# A nanobody against a DegV family protein

The target is a DegV family protein from Anaerolineae, possibly a single domain of it.

Target sequence: MELVNSIRTRKKTIDRMLQLVEDGIGGRSPVRISVFHALANETAEELIGIALARFSPIECILSEISPVVGSHVGPGTVAIAYQAGG

Starting nanobody: QVQLQESGGGLVQAGGSLRLSCTASGRTASIYLMGWFRQAPGKDREFVAAIRWYSGSPDNAGSVKGRFTISRDNAKNTVYLQMNSLKPEDTAVYYCAAYIMTYDGTKIFIRYWGQGTQVTVSS

Here is the predicted structure of the unmutated complex.
Amino acid sequence: MELVNSIRTRKKTIDRMLQLVEDGIGGRSPVRISVFHALANETAEELIGIALARFSPIECILSEISPVVGSHVGPGTVAIAYQAGG
Amino acid sequence: QVQLQESGGGLVQAGGSLRLSCTASGRTASIYLMGWFRQAPGKDREFVAAIRWYSGSPDNAGSVKGRFTISRDNAKNTVYLQMNSLKPEDTAVYYCAAYIMTYDGTKIFIRYWGQGTQVTVSS
């Protein structure tokens, strides 16, 4: 499982994050995805919708980062991790 | 589990129209998103369109924008794909997909596929 960097949301940042995931997946299947956020549920759900469409993962998990960790990384943080291939 | 049944595929001339339907049955209580993917011969399955189940917010692949419209009927657990101005490059097996949300300490979205329906567009 590889983690794409935790990035605060901007359109350009989301596009870059998704490109890194696509490059990392490299056309392999099956794909599993996890999305993590700190006080950014709307942005995280937007990212999930795009990821489901673009990568067709067999499973996707949405998790909120704990308040302690979230205060350290900052509100609005979104991160994505993937696993590709069996 | 969830079963998906597609219908509406067939042969049509370029410029024509088809409407696909997909009905979900089984454990459908928490449908999150339904949509369509397609697979042309020798190619990977690719995204076509999806609709968020409760909001009705659609999303379409760039290659089909303006030509395909996705819609749903929540009461019938059915999603529709209206395909207009069809081109030979739209020829593919079209697969219905559904993401079912469950909760197990966190939100988990699980993908289900239908068996597919053939769409063939002749030039």
């Amino acid at each position: 499982m590889e983690l794409v960097n935790s990035i605060r949301t901007r359109k350009k940042t989301i596009d870059r994050m998704l490109q890194l995931v696509e490059d990392g997946i490299g056309g392999r299947s099956p794909v599993r995805i996890s999305v993590f956020h700190a006080l950014a549920n709307e942005t995280a759900e937007e990212l999930i919708g795009i990821a489901l469409a673009r990568f067709s993962p067999i499973e996707c998990i949405l998790s909120e980062i704990s308040p302690v960790v979230g205060s350290h990384v900052g509100p609005g943080t979104v991160a994505i991790a993937y696993q590709a291939g069996g | 589990q969830v079963q998906l049944q597609e219908s509406g595929g067939g042969l049509v001339q370029a410029g024509g129209s088809l409407r696909l339907s997909c009905t979900a049955s089984g454990r459908t209580a928490s449908i999150y998103l339904m949509g369509w993917f397609r697979q042309a011969p020798g190619k990977d399955r690719e995204f076509v369109a999806a609709i968020r189940w409760y909001s009705g917010s659609p999303d379409n692949a760039g290659s089909v924008k303006g030509r395909f419209t996705i819609s749903r009927d929540n009461a019938k657990n059915t999603v529709y794909l209206q395909m207009n101005s069809l081109k030979p490059e739209d020829t593919a097996v079209y697969y219905c997909a559904a993401y079912i949300m469950t909760y197990d300490g966190t939100k988990i979205f699980i993908r289900y596929w239908g068996q597919g329906t053939q769409v063939t567009v002749s030039s």

The site comprises a helix bearing Glu45, Ile48, Leu52 and Ala53, a loop from Ser56 to Ile58, and a strand from Glu59 to Ser63. Numbering is sequential along each chain, with no antibody scheme. All structures and effects here are computed, and none is measured.

At the start, the nanobody's CDR3 runs along the target strand, pairing backbone to backbone, while its Tyr32 and framework aromatics rest on the helix and loop. Each candidate is made from the running best and compared with it.

## CDR3 and the helix-to-strand turn

F109L+R111G is predicted to diminish binding sharply, and no reliable pose emerges. In the starting nanobody, Phe109 packs against target Ile48 and Cys60, while Arg111 hydrogen-bonds to the backbones of target Ser56 and Ile58. A smaller hydrophobe and a flexible glycine may loosen both holds, though their effects cannot be separated.

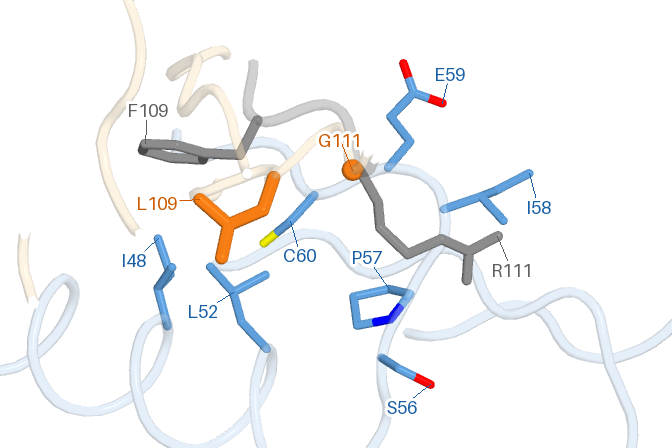
F109L+R111G laid onto the earlier pose near target Ile48, Ile58 and Cys60, with old side chains gray, new ones orange and target residues blue. These views use one predicted model apiece and draw its polar contacts as dashes; the text follows the consensus of the predictions, so the two can differ.

With Y32T+Y99R, predicted affinity decreases steeply and the nanobody has no dependable placement. Both tyrosines originally lie against target Leu52, and Tyr99 also meets target Pro57. Short threonine and charged arginine are probably poor covers for this nonpolar patch.

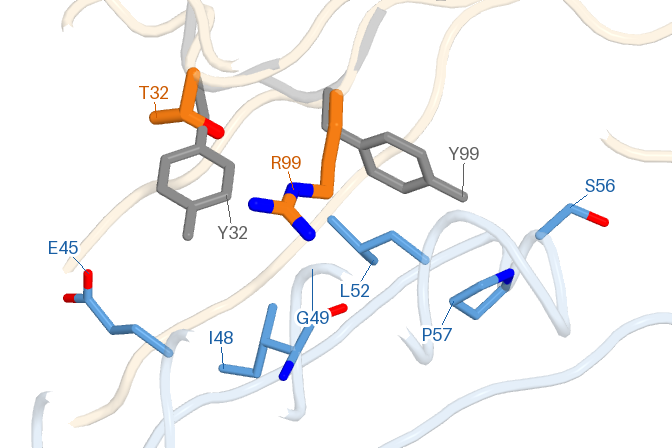
Y32T+Y99R laid onto the earlier pose near target Leu52 and Pro57.

The Y99M candidate is predicted to bind far more weakly, again without a trustworthy pose. Nanobody Tyr99 both packs on target Leu52 and Pro57 and hydrogen-bonds to the Pro57 backbone. Methionine has neither a ring nor a hydrogen-bond donor in its side chain, suggesting that hydrophobicity alone is insufficient.

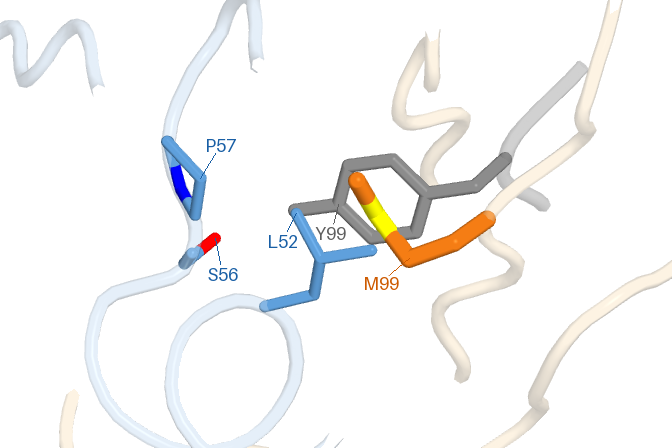
Y99M beside target Leu52, Ser56 and Pro57.

Y99W+T106L is predicted to diminish binding. Nanobody Trp99 keeps the hydrogen bond to target Pro57 and the packing on Leu52, but leans on Ser56 in place of Pro57. Leu106 packs on target Ile61 and Ser63, giving up threonine's hydrogen bonds to Leu62 and Ser63. Nanobody Leu33 newly meets target Leu52. Either swap could be responsible, although a ring with a donor at 99 appears compatible with the pose.

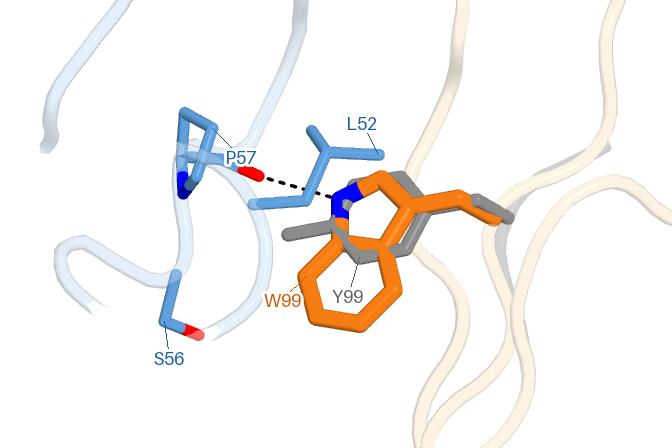
Y99W beside target Leu52, Ser56 and Pro57.

For R111K, predicted affinity decreases. Like arginine, the lysine bonds to the target's Ser56 backbone and packs on Ile58. It adds a bond to the Ser56 side chain, and nanobody Tyr32 reaches target Ile48, but the backbone pairing with target Ile58 disappears. Keeping the positive charge is apparently not enough.

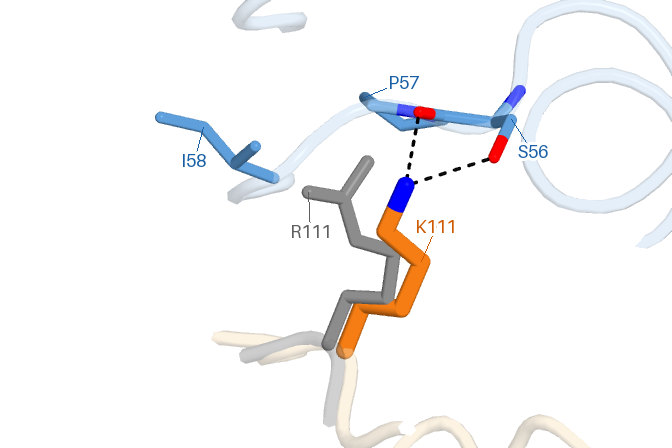
R111K beside target Ser56, Pro57 and Ile58.

R111I leaves predicted affinity about the same. The nanobody adopts a different pose, however: Ile111 packs on target Phe36 and Ala79 and pairs with the Ile80 backbone, away from arginine's partners. This says little about isoleucine's fit at the original site, and Arg111 stays.

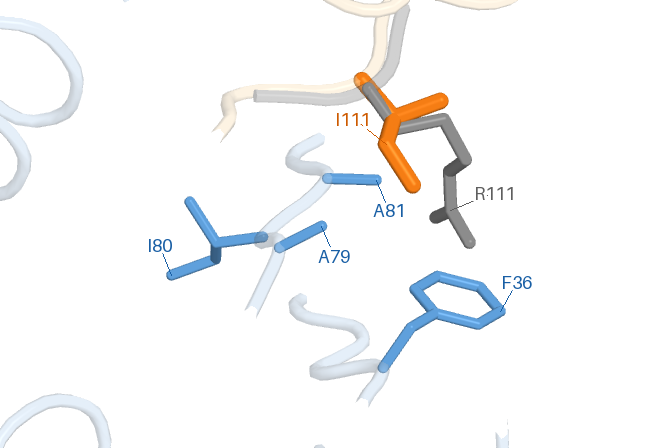
R111I near target Phe36, Ala79 and Ile80, with the old binder laid onto the new pose.

Y99R+F109Q is predicted to bind much more weakly and yields no credible complex. The swaps remove the rings that cover target Leu52, Pro57, Ile48 and Cys60. Polar replacements plausibly suit these surfaces badly, but neither is tested alone.

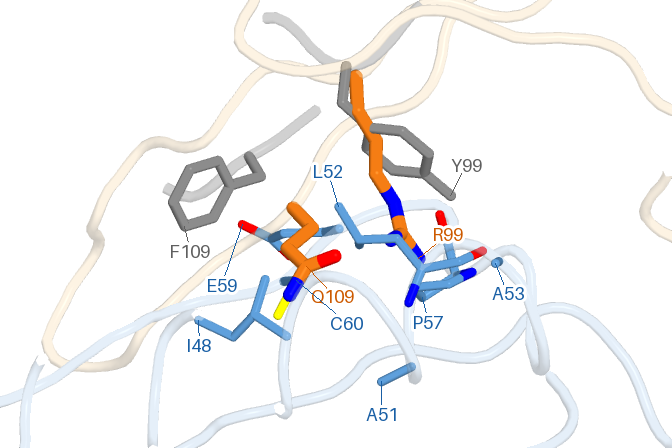
Y99R+F109Q laid onto the earlier pose near target Ile48, Leu52, Pro57 and Cys60.

## CDR3 along the strand

T106K is predicted to boost binding and becomes the running best. The lysine keeps threonine's packing on target Ile61 but loses the hydrogen bonds to Leu62 and Ser63, and nanobody Ile108 slips off target Glu59. These contacts do not explain the gain. One possibility is that added positive charge complements a site with several glutamates.

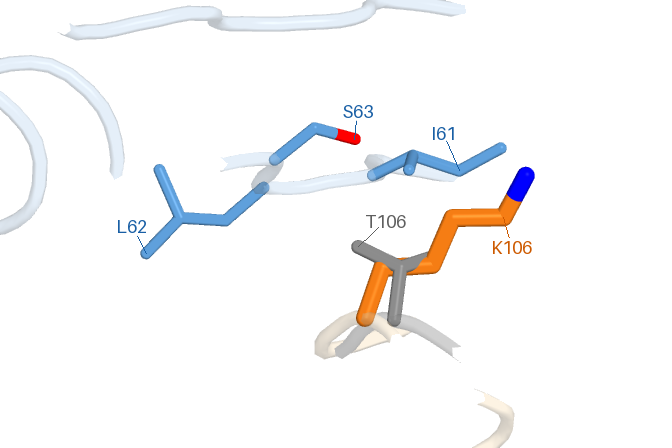
T106K beside target Ile61, Leu62 and Ser63.

Predicted affinity decreases greatly with K107F+R111D, and the pose becomes uncertain. Nanobody Lys107 normally forms a salt bridge with target Glu45, while Arg111 holds the target loop from Ser56 to Ile58. The pair removes that bridge and brings a negative charge to an acidic site, and either change could contribute.

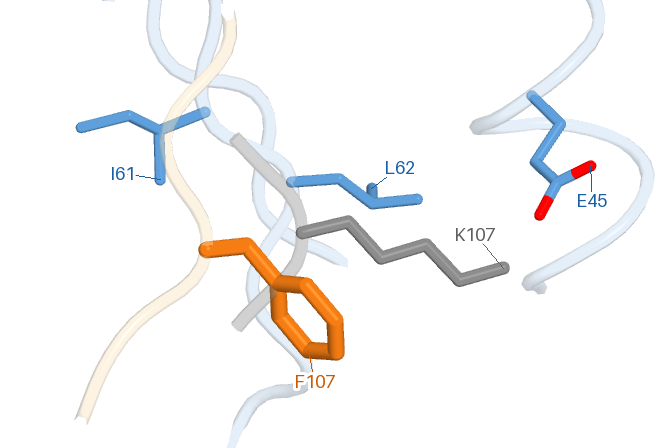
K107F laid onto the earlier pose near target Glu45, Ile61 and Leu62.

## CDR1 on the helix and the charges nearby

The Y32N candidate is predicted to bind more weakly. Where nanobody Tyr32 packs on target Leu52, asparagine only grazes it. A short polar amide likely leaves this hydrophobic part of the helix poorly covered.

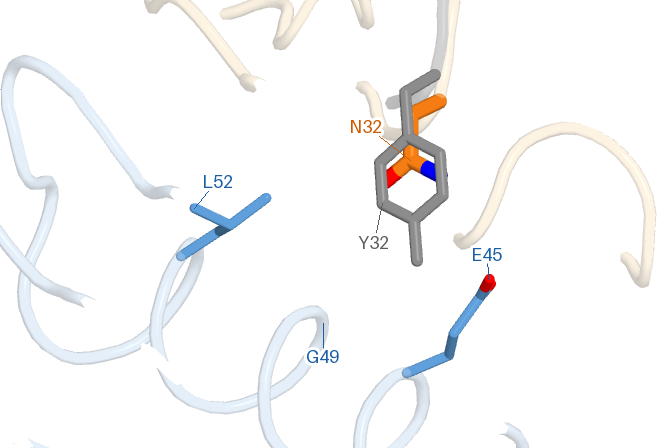
Y32N beside target Glu45, Gly49 and Leu52.

With Y32F, predicted affinity increases, and the swap joins T106K in the running best. Phenylalanine retains the contact with target Leu52 and adds Ile48, while nanobody Ile108 returns to target Glu59. Dropping the hydroxyl may let the ring settle more fully against the helix.

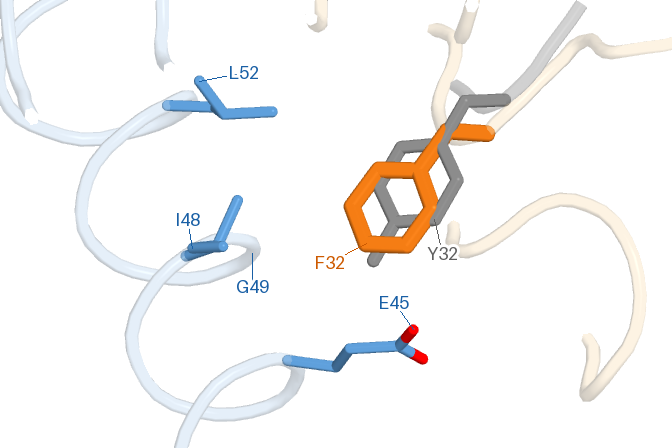
Y32F beside target Glu45, Ile48, Gly49 and Leu52.

K107A is predicted to diminish binding. Alanine preserves the backbone pairing with target Leu62 but loses both the packing on that residue and the salt bridge to target Glu45. Lysine therefore seems to contribute through its side chain, by charge, length or both.

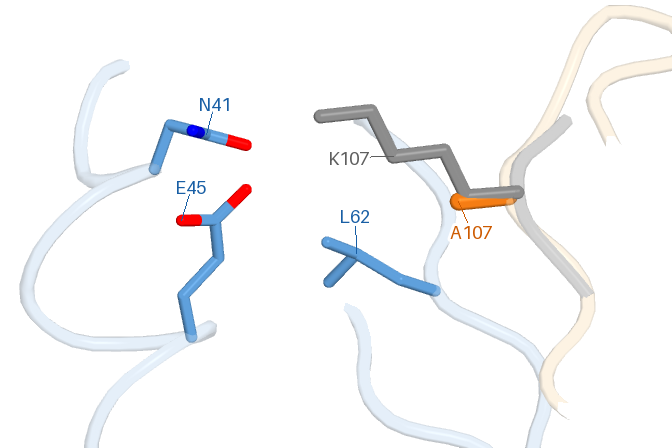
K107A beside target Asn41, Glu45 and Leu62.

For F32L, predicted affinity decreases sharply, leaving no convincing pose. Nanobody Phe32 spans target Ile48 and Leu52. Leucine is also hydrophobic, so the missing feature is probably the ring's reach or flat shape, though this does not explain why leucine seems to cost more than asparagine did.

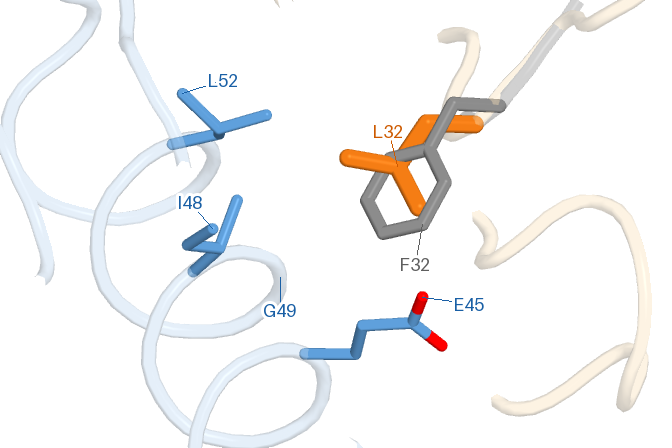
F32L beside target Glu45, Ile48, Gly49 and Leu52.

R52S+I110L is predicted to bind more weakly. Nanobody Arg52, in CDR2, only brushes target Glu45, Glu46 and Gly49, and serine makes no lasting contact. Leu110 packs on target Glu59 as isoleucine did. Losing a positive charge near the glutamates could matter, but so could the altered branching at 110.

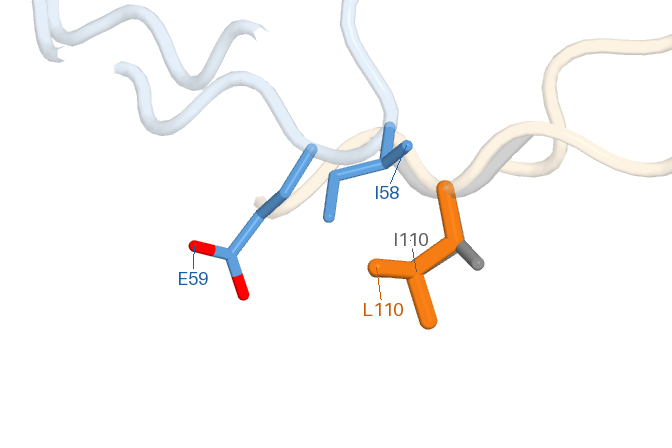
I110L beside target Ile58 and Glu59.

L33F+I110R is predicted to boost binding, and both swaps enter the running best. Nanobody Leu33 rests on target Gly49, whereas the larger Phe33 covers Leu52 and Ala53. Arg110 turns simple packing on target Glu59 into a salt bridge, and nanobody Phe32 now also reaches target Glu45. Both swaps make chemical sense, and their shares of the gain are unknown.

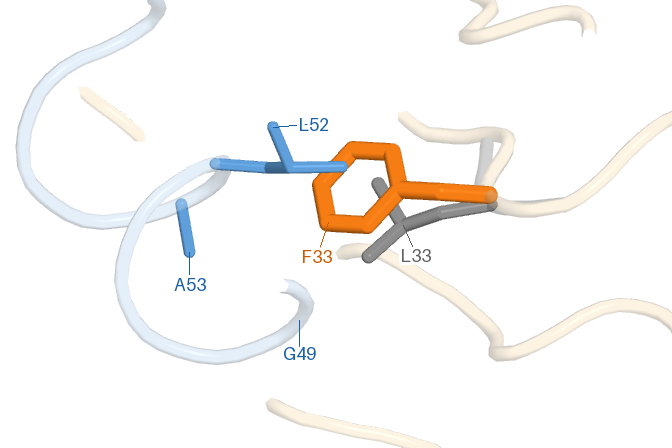
L33F beside target Gly49, Leu52 and Ala53.

The F32I candidate is predicted to bind far more weakly. In place of phenylalanine's packing across target Glu45, Ile48 and Leu52, isoleucine manages only a faint touch on Leu52. Nanobody Arg111 also loses its packing on target Pro57. As with leucine, a branched chain seems unable to stand in for the ring.

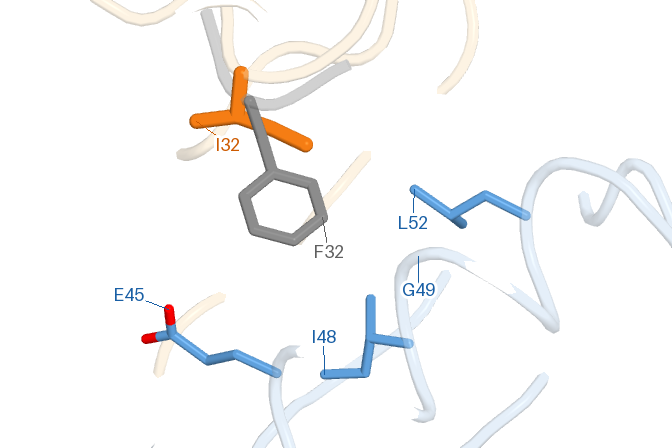
F32I beside target Glu45, Ile48, Gly49 and Leu52.

## CDR2 at the rim

D59A leaves predicted affinity essentially unchanged and is not kept. Nanobody Asp59 merely skims target Ala53, and alanine has no persistent contact, which suggests a peripheral position.

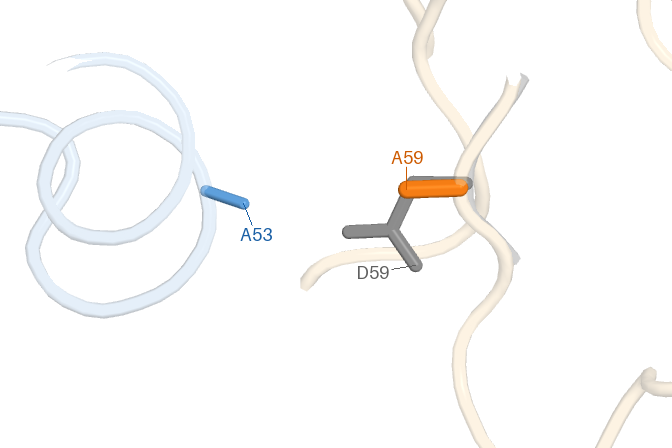
D59A beside target Ala53.

## What the target wants

The best design overall carries Y32F+L33F+T106K+I110R. It is predicted to bind far more tightly than the starting nanobody, with a confidently modelled interface.

Final nanobody: QVQLQESGGGLVQAGGSLRLSCTASGRTASIFFMGWFRQAPGKDREFVAAIRWYSGSPDNAGSVKGRFTISRDNAKNTVYLQMNSLKPEDTAVYYCAAYIMTYDGKKIFRRYWGQGTQVTVSS

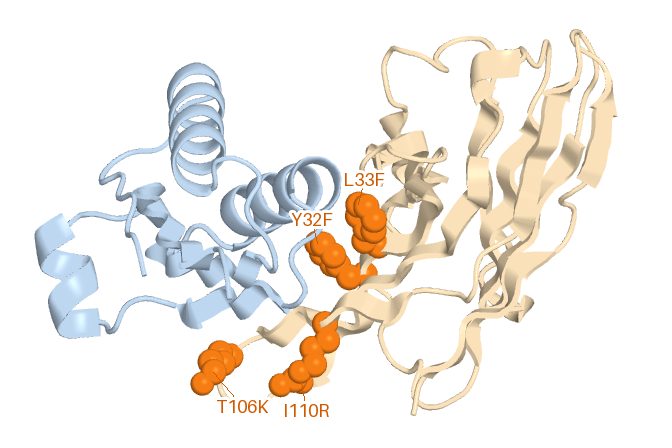
The whole final complex, with the target pale blue, the nanobody pale orange and side chains that differ from the start as orange spheres.

The predictions favor aromatic cover for the target's helix and loop. Nanobody position 32 does best with phenylalanine over target Ile48 and Leu52, and position 99 with tyrosine, which packs on target Leu52 and bonds to the Pro57 backbone. Nanobody Phe33 and Phe109 extend this cover, although both are changed only in combination with other swaps.

They also favor a CDR3 that pairs with the target backbone at Ile58, Cys60 and Leu62 and carries long, positive side chains. Nanobody Lys107 bridges to target Glu45, Arg111 holds the target loop, and Lys106 lies on target Ile61. Nanobody Arg110 bridges to target Glu59, though its benefit is not isolated.

The swaps to avoid, by these predictions, are small polar or branched residues at nanobody position 32, methionine at 99, alanine at 107 and lysine at 111. Hydrophobicity or charge alone appears insufficient here without the shape to reach the target partner.